# Swapping residues in an antibody Fv against a RelE/ParE toxin

The target is a RelE/ParE family toxin from a type II toxin-antitoxin system of Rhodospirillales. Its site spans several strands, neighboring loops and a short stretch of helix.

Target sequence: MKRPLPLLITETAQNDLADIWAFIAEDNHDAASRLIHEIGERFDPLCQNPEMGPKRDGLSPGLRVCIHRNYAIYYRIIPSGLVILRVLHGARDNTAQFDPK

Starting Fv: VH: DVQLQESGPSLVKPSQTLSLTCSVTGDSVTGQYWSWIRKFPGNRLEYMGYVTKSGSTYYNPSLKSRISITRDTSKNQYYLDLNSVTTEDTATYYCANGEFDYWGQGTLVTVSA VL: DIVLTQSPATLSVTPGNSVSLSCRASQSVSKFLHWYQQKSHESPRLLIKYASTRASGIPSRFSGSGSGTDFTLSINSVETEDFGMYFCQQLLYLPVTFGGGTKLEIK

Computed backbone of the complex, before any changes:
Amino acid sequence: MKRPLPLLITETAQNDLADIWAFIAEDNHDAASRLIHEIGERFDPLCQNPEMGPKRDGLSPGLRVCIHRNYAIYYRIIPSGLVILRVLHGARDNTAQFDPK
Amino acid sequence: DVQLQESGPSLVKPSQTLSLTCSVTGDSVTGQYWSWIRKFPGNRLEYMGYVTKSGSTYYNPSLKSRISITRDTSKNQYYLDLNSVTTEDTATYYCANGEFDYWGQGTLVTVSA
Amino acid sequence: DIVLTQSPATLSVTPGNSVSLSCRASQSVSKFLHWYQQKSHESPRLLIKYASTRASGIPSRFSGSGSGTDFTLSINSVETEDFGMYFCQQLLYLPVTFGGGTKLEIK
């Protein structure tokens, strides 16, 4: 078994997860917590097989995506590990979210 | 305990290919991502690219078609080739691991007619 | 490319005093910022990884803070072996980029 890449999470992605939790928790705290847990469970397979998510270089160089339910987990492979960049509702136009400014 | 050591020529003529070797001990060349970095006169550092565990590469767009990073798993080495060099490629070249906690000692390469 | 602006360019200090070095990123790099020391004719030495974690073997007088765009390397009670160049590095966006450096010199 190959060593999985270290998991790295940006502050923006952590805020994304908190925002998802808060939005759902207005109606159902248990459902919010289950969804965040499920999203988090997707990170381990990504670290073991980093190239499994399709490329989205059009949004940002090196960007990849993994879909869970209606949420897109955007990530990049950098020399030091696999970094979770954003977790967003999959129907949104996210072009401006990834452009360096 | 990982150790990295650069080797190769210290003088290259313009338009030639600069070729360097990084010898890795203490880990397998397939065990991490491995990087090339260079430092220009005047202390400006430039990240050049990396090779992954699977052998895939990333190259800085500033170097795009001129750079190639390869490896030889039997010798536990990885390599830098930089084509069509000019005097502006004069720099100290370093190899480093993916976490950047291990660096080679650096090798000065001068590009001069 | 992400620009890292280090200030000041040169910092003169008497040994025993404390200093702070600044690195500012052109956009947020989260905590994905490393600090290096480089003395003349040596390779870079990793001091602080991910903004605030000391690398193995680094004395406790070195510390890092910050996140997003503003980062600080602090050296408490500077020692004579601390003089040299200091660089910050962001590794969130490709290509990886480095700051222009701060030279720490004896006053």

All structures and outcomes here come from computation, with nothing measured in the laboratory. Numbering runs sequentially along each chain; binder residues are marked VH or VL, and unmarked residues belong to the target. Each variant is compared with the parent sequence, the best design so far.

## VH G31S and VH Y33L

Q: What happens when CDR-H1 takes both VH G31S and VH Y33L?

A: Predicted affinity increases greatly, and both swaps enter the parent sequence. VH Ser31 keeps glycine's backbone hydrogen bond to Arg3 and adds one through its side chain. VH Leu33 retains tyrosine's contact with Pro79 but loses Leu5 and Ile77, while VH Tyr50 picks up Ile77. The smaller leucine may let its neighbors settle closer, though neither swap can be credited alone.

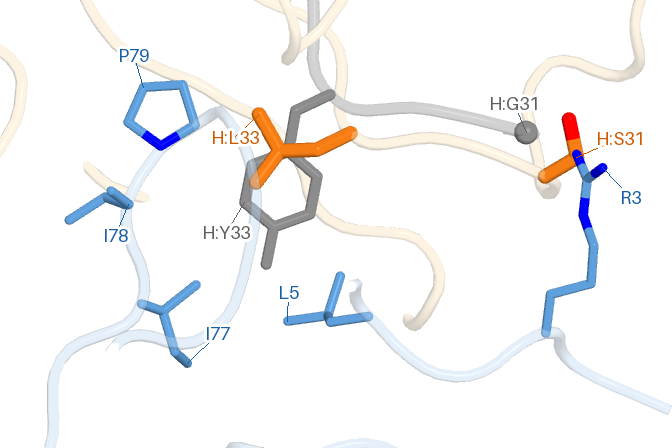
VH Y33L and VH G31S, with old side chains gray, new ones orange, and target Arg3, Leu5, Ile77 and Pro79 blue. Each close-up shows one of several predicted models, with close polar atoms joined by dashes; the text goes by what most predictions agree on, which may be fewer bonds.

## VH K53Y and VH G98P

Q: How does VH K53Y in CDR-H2 fare alongside VH G98P in CDR-H3?

A: The prediction is about level, so neither is kept. VH Lys53 hydrogen-bonds to the backbone of Arg3 and Pro4, whereas tyrosine rests against Lys2, Leu5 and Pro50. VH Pro98, which has no amide hydrogen, loses glycine's backbone bond with Ser80. New packing may offset the lost bonds.

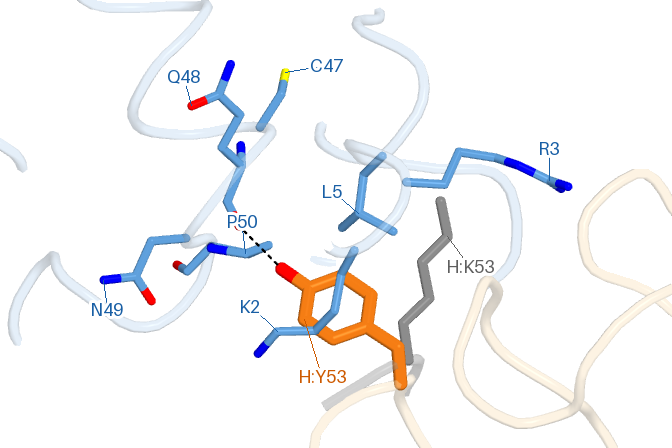
VH K53Y near target Lys2, Arg3, Leu5 and Pro50.

## VL Y93F

Q: Does removing a CDR-L3 hydroxyl with VL Y93F matter?

A: Predicted affinity is essentially unchanged, and the parent sequence stands. VL Tyr93 only grazes the target, so its hydroxyl probably contributes little. Phenylalanine settles against Pro100 without a clear benefit.

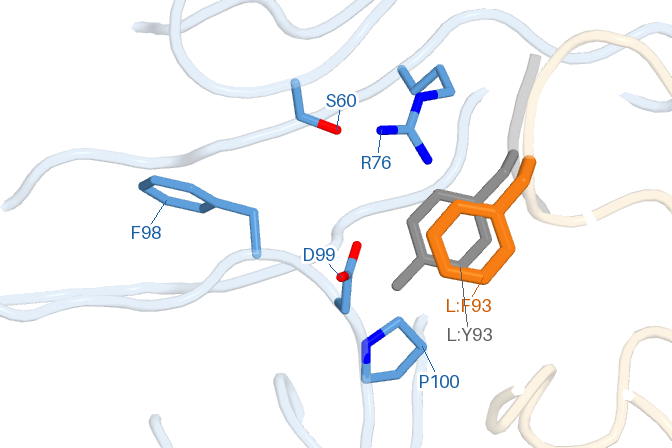
VL Y93F near target Ser60, Arg76 and Pro100.

## VH G98N and VL L94F

Q: What follows from VH G98N in CDR-H3 plus VL L94F in CDR-L3?

A: This variant comes out far behind in the prediction and is dropped. In the parent sequence, VH Gly98 bonds backbone to backbone with Ser80, and VL Leu94 lies against Arg76. The variant cannot be placed reliably on the target, so crowding by either larger side chain is only a guess.

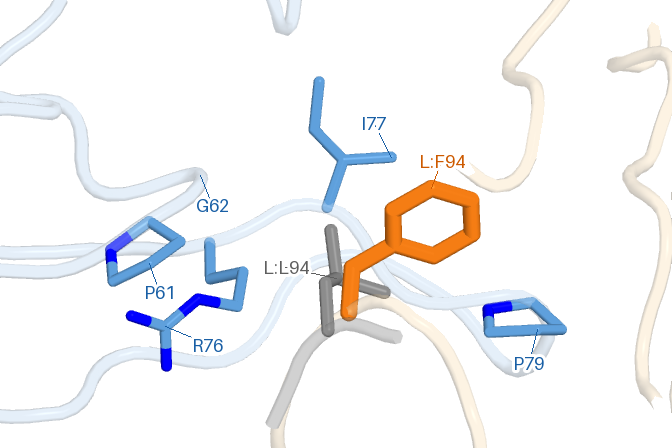
VL L94F near target Pro61, Gly62 and Arg76.

## VH Y50G and VL Y50V

Q: What is the effect of replacing tyrosines in CDR-H2 and CDR-L2 through VH Y50G and VL Y50V?

A: The pair is expected to reduce affinity sharply and is not kept. VH Tyr50 contacts Ile77 and Pro79 and bonds to the Ile77 backbone, while VL Tyr50 bonds to Ser80. Without them, no dependable binding arrangement emerges, suggesting that at least one helps anchor the Fv.

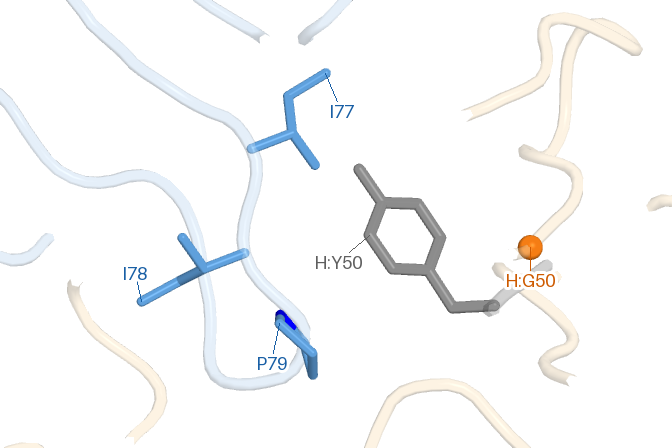
VH Y50G beside target Ile77, Ile78 and Pro79.

## VH S56H

Q: How does VH S56H in CDR-H2 compare with the parent sequence?

A: It is a poorer predicted binder, so serine stays. VH Ser56 hydrogen-bonds to Glu51, whereas histidine merely leans on it. A short hydroxyl seems better placed than a ring to meet this carboxylate.

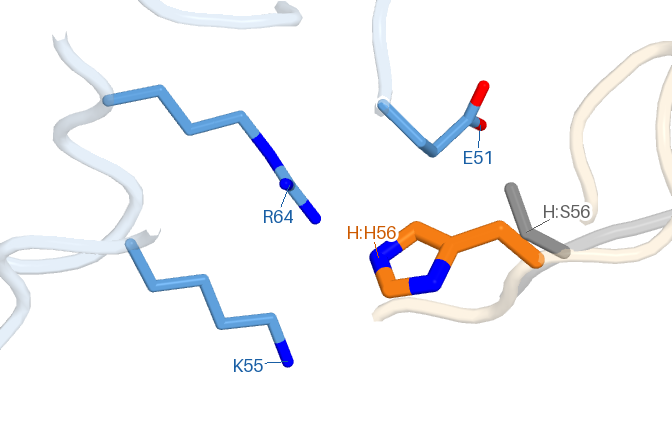
VH S56H near target Glu51, Lys55 and Arg64.

## VH K53Q

Q: What does removing a CDR-H2 charge with VH K53Q do?

A: The swap is expected to enhance affinity and is carried forward. Glutamine keeps lysine's bond to the Arg3 backbone, gives up Pro4 and Leu5, and meets Lys2; VH Tyr50 also gains Ile78. A neutral hydrogen-bonding side chain plausibly suits this positive stretch by avoiding repulsion.

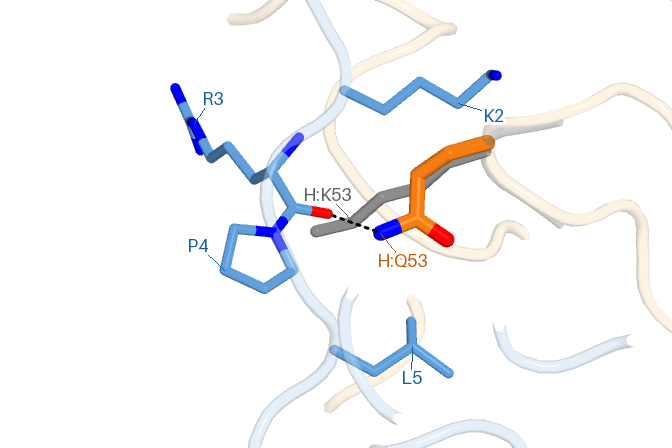
VH K53Q beside target Lys2, Arg3, Pro4 and Leu5.

## VH S35G and VL F32G

Q: Where do VH S35G in CDR-H1 and VL F32G in CDR-L1 leave the design?

A: Predicted affinity decreases steeply, and both are discarded. VL Phe32 covers a largely hydrophobic patch of Leu8, Thr10, Ile78 and Val83, while VH Ser35 only brushes Pro79. Neither glycine holds a lasting contact. Losing the ring is the likelier cause, although the swaps are not separated.

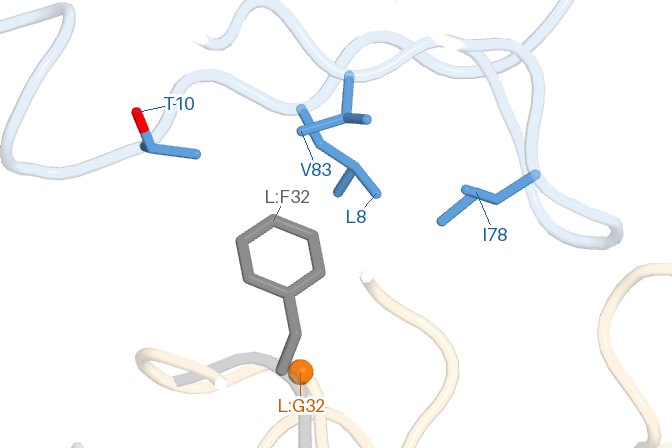
VL F32G with target Leu8, Thr10, Ile78 and Val83.

## VL L94E

Q: How does an acidic residue in CDR-L3, VL L94E, fare?

A: It comes out behind in the prediction, so leucine remains. VL Leu94 rests on Arg76, but glutamate forms no salt bridge there and only skims Pro61, Gly62 and Ile77. VH Tyr50 also loses its hold on Ile77 and Ile78. Here the arginine appears to serve mainly as a packing surface.

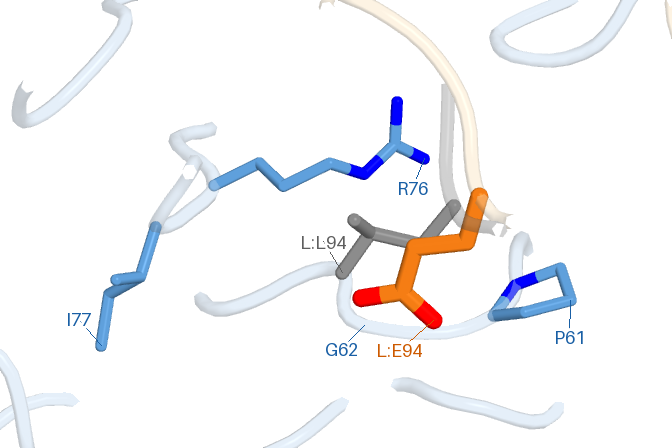
VL L94E near target Pro61, Gly62, Arg76 and Ile77.

## VH L33W

Q: What happens with VH L33W in CDR-H1?

A: The result is a much poorer predicted binder, and it is set aside. In the current parent sequence, VH Leu33 fits against Leu5 and Pro79. Tryptophan yields no trustworthy model of the complex, perhaps because its double ring is too large for that space.

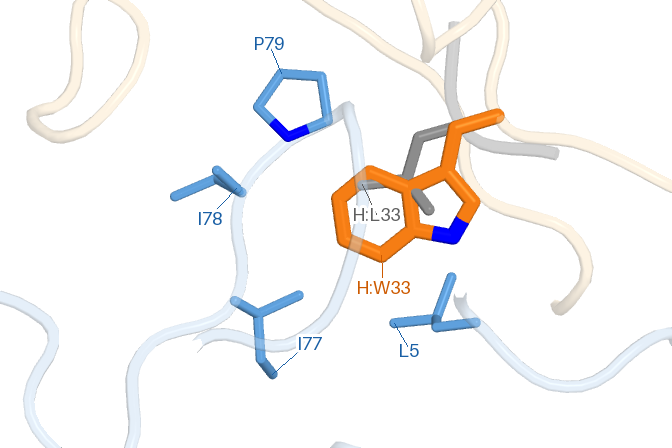
VH L33W beside target Leu5, Ile77, Ile78 and Pro79.

## VH S31G and VL L92F

Q: What if VH S31G restores the CDR-H1 glycine while CDR-L3 takes VL L92F?

A: The variant roughly ties in the prediction and is not adopted. VH Ser31 lies against Arg3, and glycine engages it through a backbone bond. VL Phe92 keeps leucine's backbone bond to Arg76 and contact with Leu85, trading Val83 for Thr10 and Pro100. Both positions may be tolerant, unless opposing effects cancel.

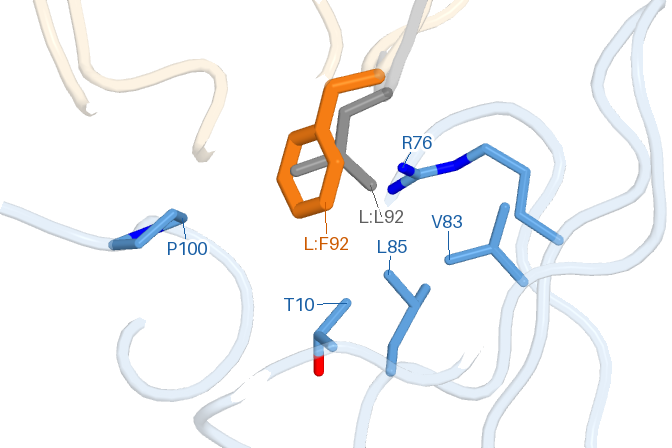
VL L92F among target Thr10, Arg76, Val83, Leu85 and Pro100.

## VH G98Q and VL F32R

Q: How do VH G98Q in CDR-H3 and VL F32R in CDR-L1 perform together?

A: They are expected to reduce affinity greatly, and neither is retained. No reliable complex is obtained. Arginine would bring charge to the hydrophobic patch under VL Phe32, and glutamine might disturb the bond between VH Gly98 and Ser80. Either could be responsible.

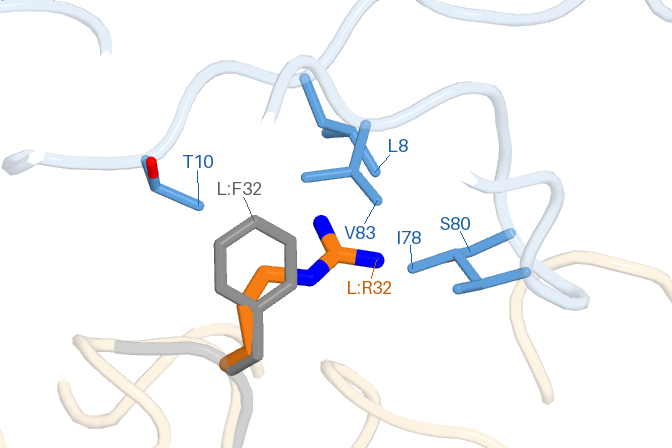
VL F32R, overlaid on the parent sequence's pose, with target Leu8, Thr10, Ile78 and Val83.

## VL S30D and VL Y93M

Q: What comes of VL S30D in CDR-L1 combined with VL Y93M in CDR-L3?

A: This variant comes out ahead in the prediction and becomes the parent sequence. Where serine hardly reaches Thr10 and Glu11, VL Asp30 sits against both and bonds to the Glu11 backbone, despite their like charges. VL Lys31 also meets Glu11, possibly easing the repulsion. VL Met93 stays as peripheral as tyrosine, so the contacts point to aspartate without proving its role.

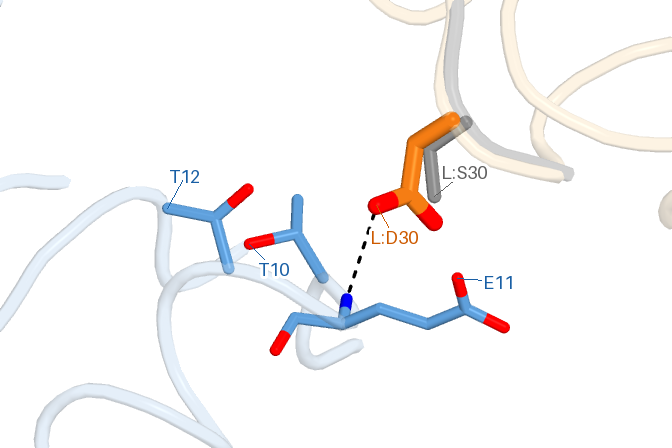
VL S30D beside target Thr10, Glu11 and Thr12.

## VH Y50F and VH G98S

Q: Do VH Y50F in CDR-H2 and VH G98S in CDR-H3 shift the balance?

A: Predicted affinity holds about steady, and the parent sequence is unchanged. VH Phe50 loses the bond to Ile77 but still covers Ile77, Ile78 and Pro79, suggesting that the ring matters most. VH Ser98 keeps a backbone bond to Ser80 and adds a bond to the Pro79 backbone, which may compensate.

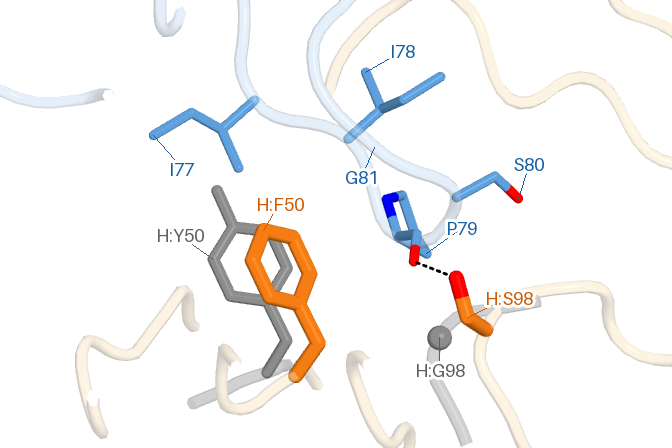
VH Y50F and VH G98S along target Ile77 to Gly81.

## VH L33S

Q: What does a smaller CDR-H1 side chain, VH L33S, do?

A: It gives a comparable predicted binder, so leucine is retained. Serine all but loses leucine's contacts with Leu5 and Pro79. Taken with tyrosine and tryptophan, this suggests that avoiding bulk here matters more than filling the space.

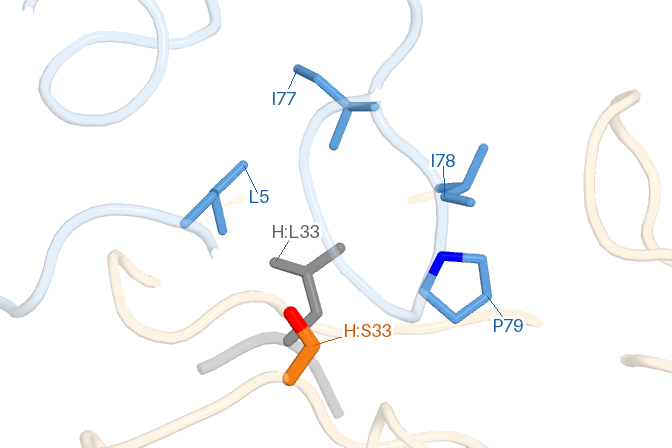
VH L33S near target Leu5, Ile77, Ile78 and Pro79.

## VL D30V

Q: How does the design respond to VL D30V in CDR-L1?

A: Predicted affinity decreases sharply, and aspartate stays. Valine contacts Pro100 instead of Thr10 and Glu11, and its side chain cannot bond to the Glu11 backbone. VL Lys31 loses Glu11 as well. The polar contact apparently outweighs any cost of neighboring negative charges.

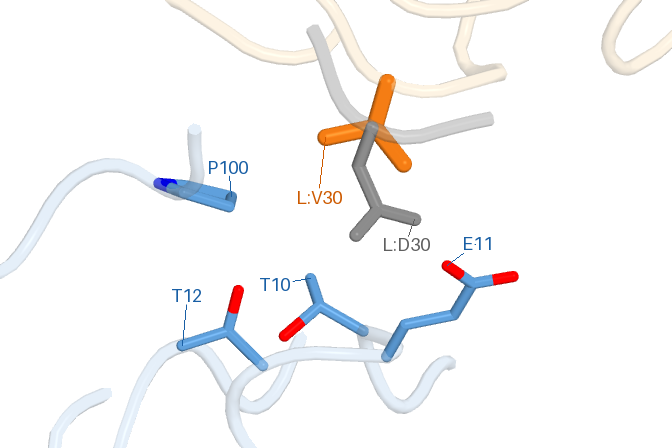
VL D30V with target Thr10, Glu11, Thr12 and Pro100.

## VH S54N

Q: Does VH S54N in CDR-H2 make a difference?

A: The prediction scarcely moves, and the swap is not kept. Serine lightly brushes Lys2 and Glu51, and asparagine only Lys2, as might be expected at the rim of an interface.

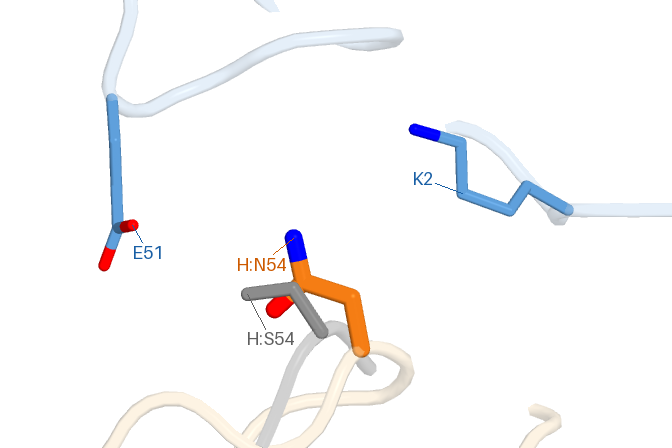
VH S54N near target Lys2 and Glu51.

## VH S54G and VL L94F

Q: What results from VH S54G in CDR-H2 together with VL L94F in CDR-L3?

A: The variant is a poorer predicted binder and is dropped. VH Gly54, like serine, has little contact. VL Phe94 keeps leucine's contact with Arg76 and adds Gly62, but VH Tyr50 loses Ile78. The ring may nudge the interface, or glycine may loosen CDR-H2; the contacts do not settle which.

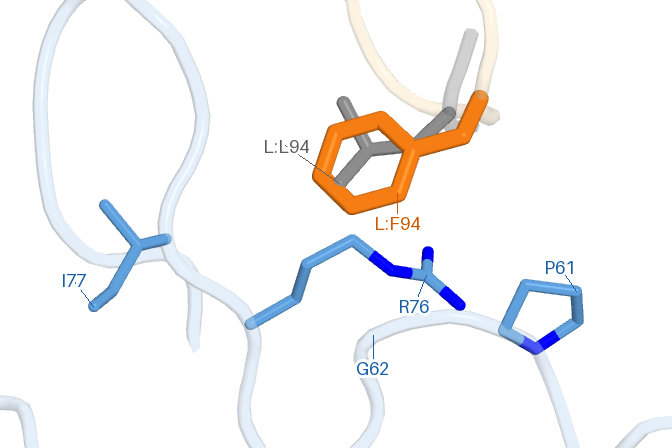
VL L94F beside target Pro61, Gly62, Arg76 and Ile77.

## The resulting design

The best design carries VH G31S, VH Y33L, VH K53Q, VL S30D and VL Y93M. It comes out far ahead of the starting Fv in the prediction, with a confidently modelled interface.

Final Fv: VH: DVQLQESGPSLVKPSQTLSLTCSVTGDSVTSQLWSWIRKFPGNRLEYMGYVTQSGSTYYNPSLKSRISITRDTSKNQYYLDLNSVTTEDTATYYCANGEFDYWGQGTLVTVSA VL: DIVLTQSPATLSVTPGNSVSLSCRASQSVDKFLHWYQQKSHESPRLLIKYASTRASGIPSRFSGSGSGTDFTLSINSVETEDFGMYFCQQLLMLPVTFGGGTKLEIK

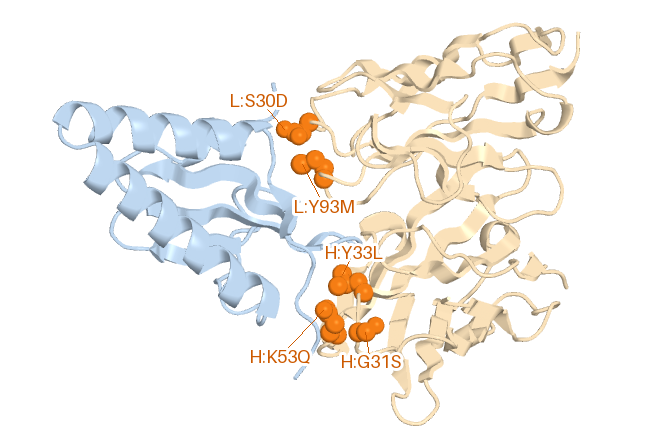
The whole final complex, with the target pale blue, the binder pale orange and side chains that differ from the start as orange spheres.

## What this target wants from a binder

The predictions favor aromatic cover for the target's hydrophobic surface: tyrosine or perhaps phenylalanine at VH position 50, over Ile77 to Pro79, and VL Phe32 over Leu8, Thr10, Ile78 and Val83. The evidence for both comes from paired swaps. VH Tyr47, VH Phe100 and VL Leu91 add packing on Pro79 or Ile78, though they are never varied, and VL Leu94 suits the side of Arg76.

Around this core, the predictions favor well-placed hydrogen bonds: VL Asp30 to the Glu11 backbone, neutral VH Gln53 to the Arg3 backbone, and VH Ser56 to Glu51. Modest size suits VH position 33, with leucine or serine, while glycine or serine at VH position 98 preserves a bond to Ser80.

Swaps to avoid, on these predictions, are VH L33W, VH S56H, VL D30V and VL L94E. With less certainty, the same goes for removing either core ring, placing phenylalanine at VL position 94, or placing asparagine or glutamine at VH position 98.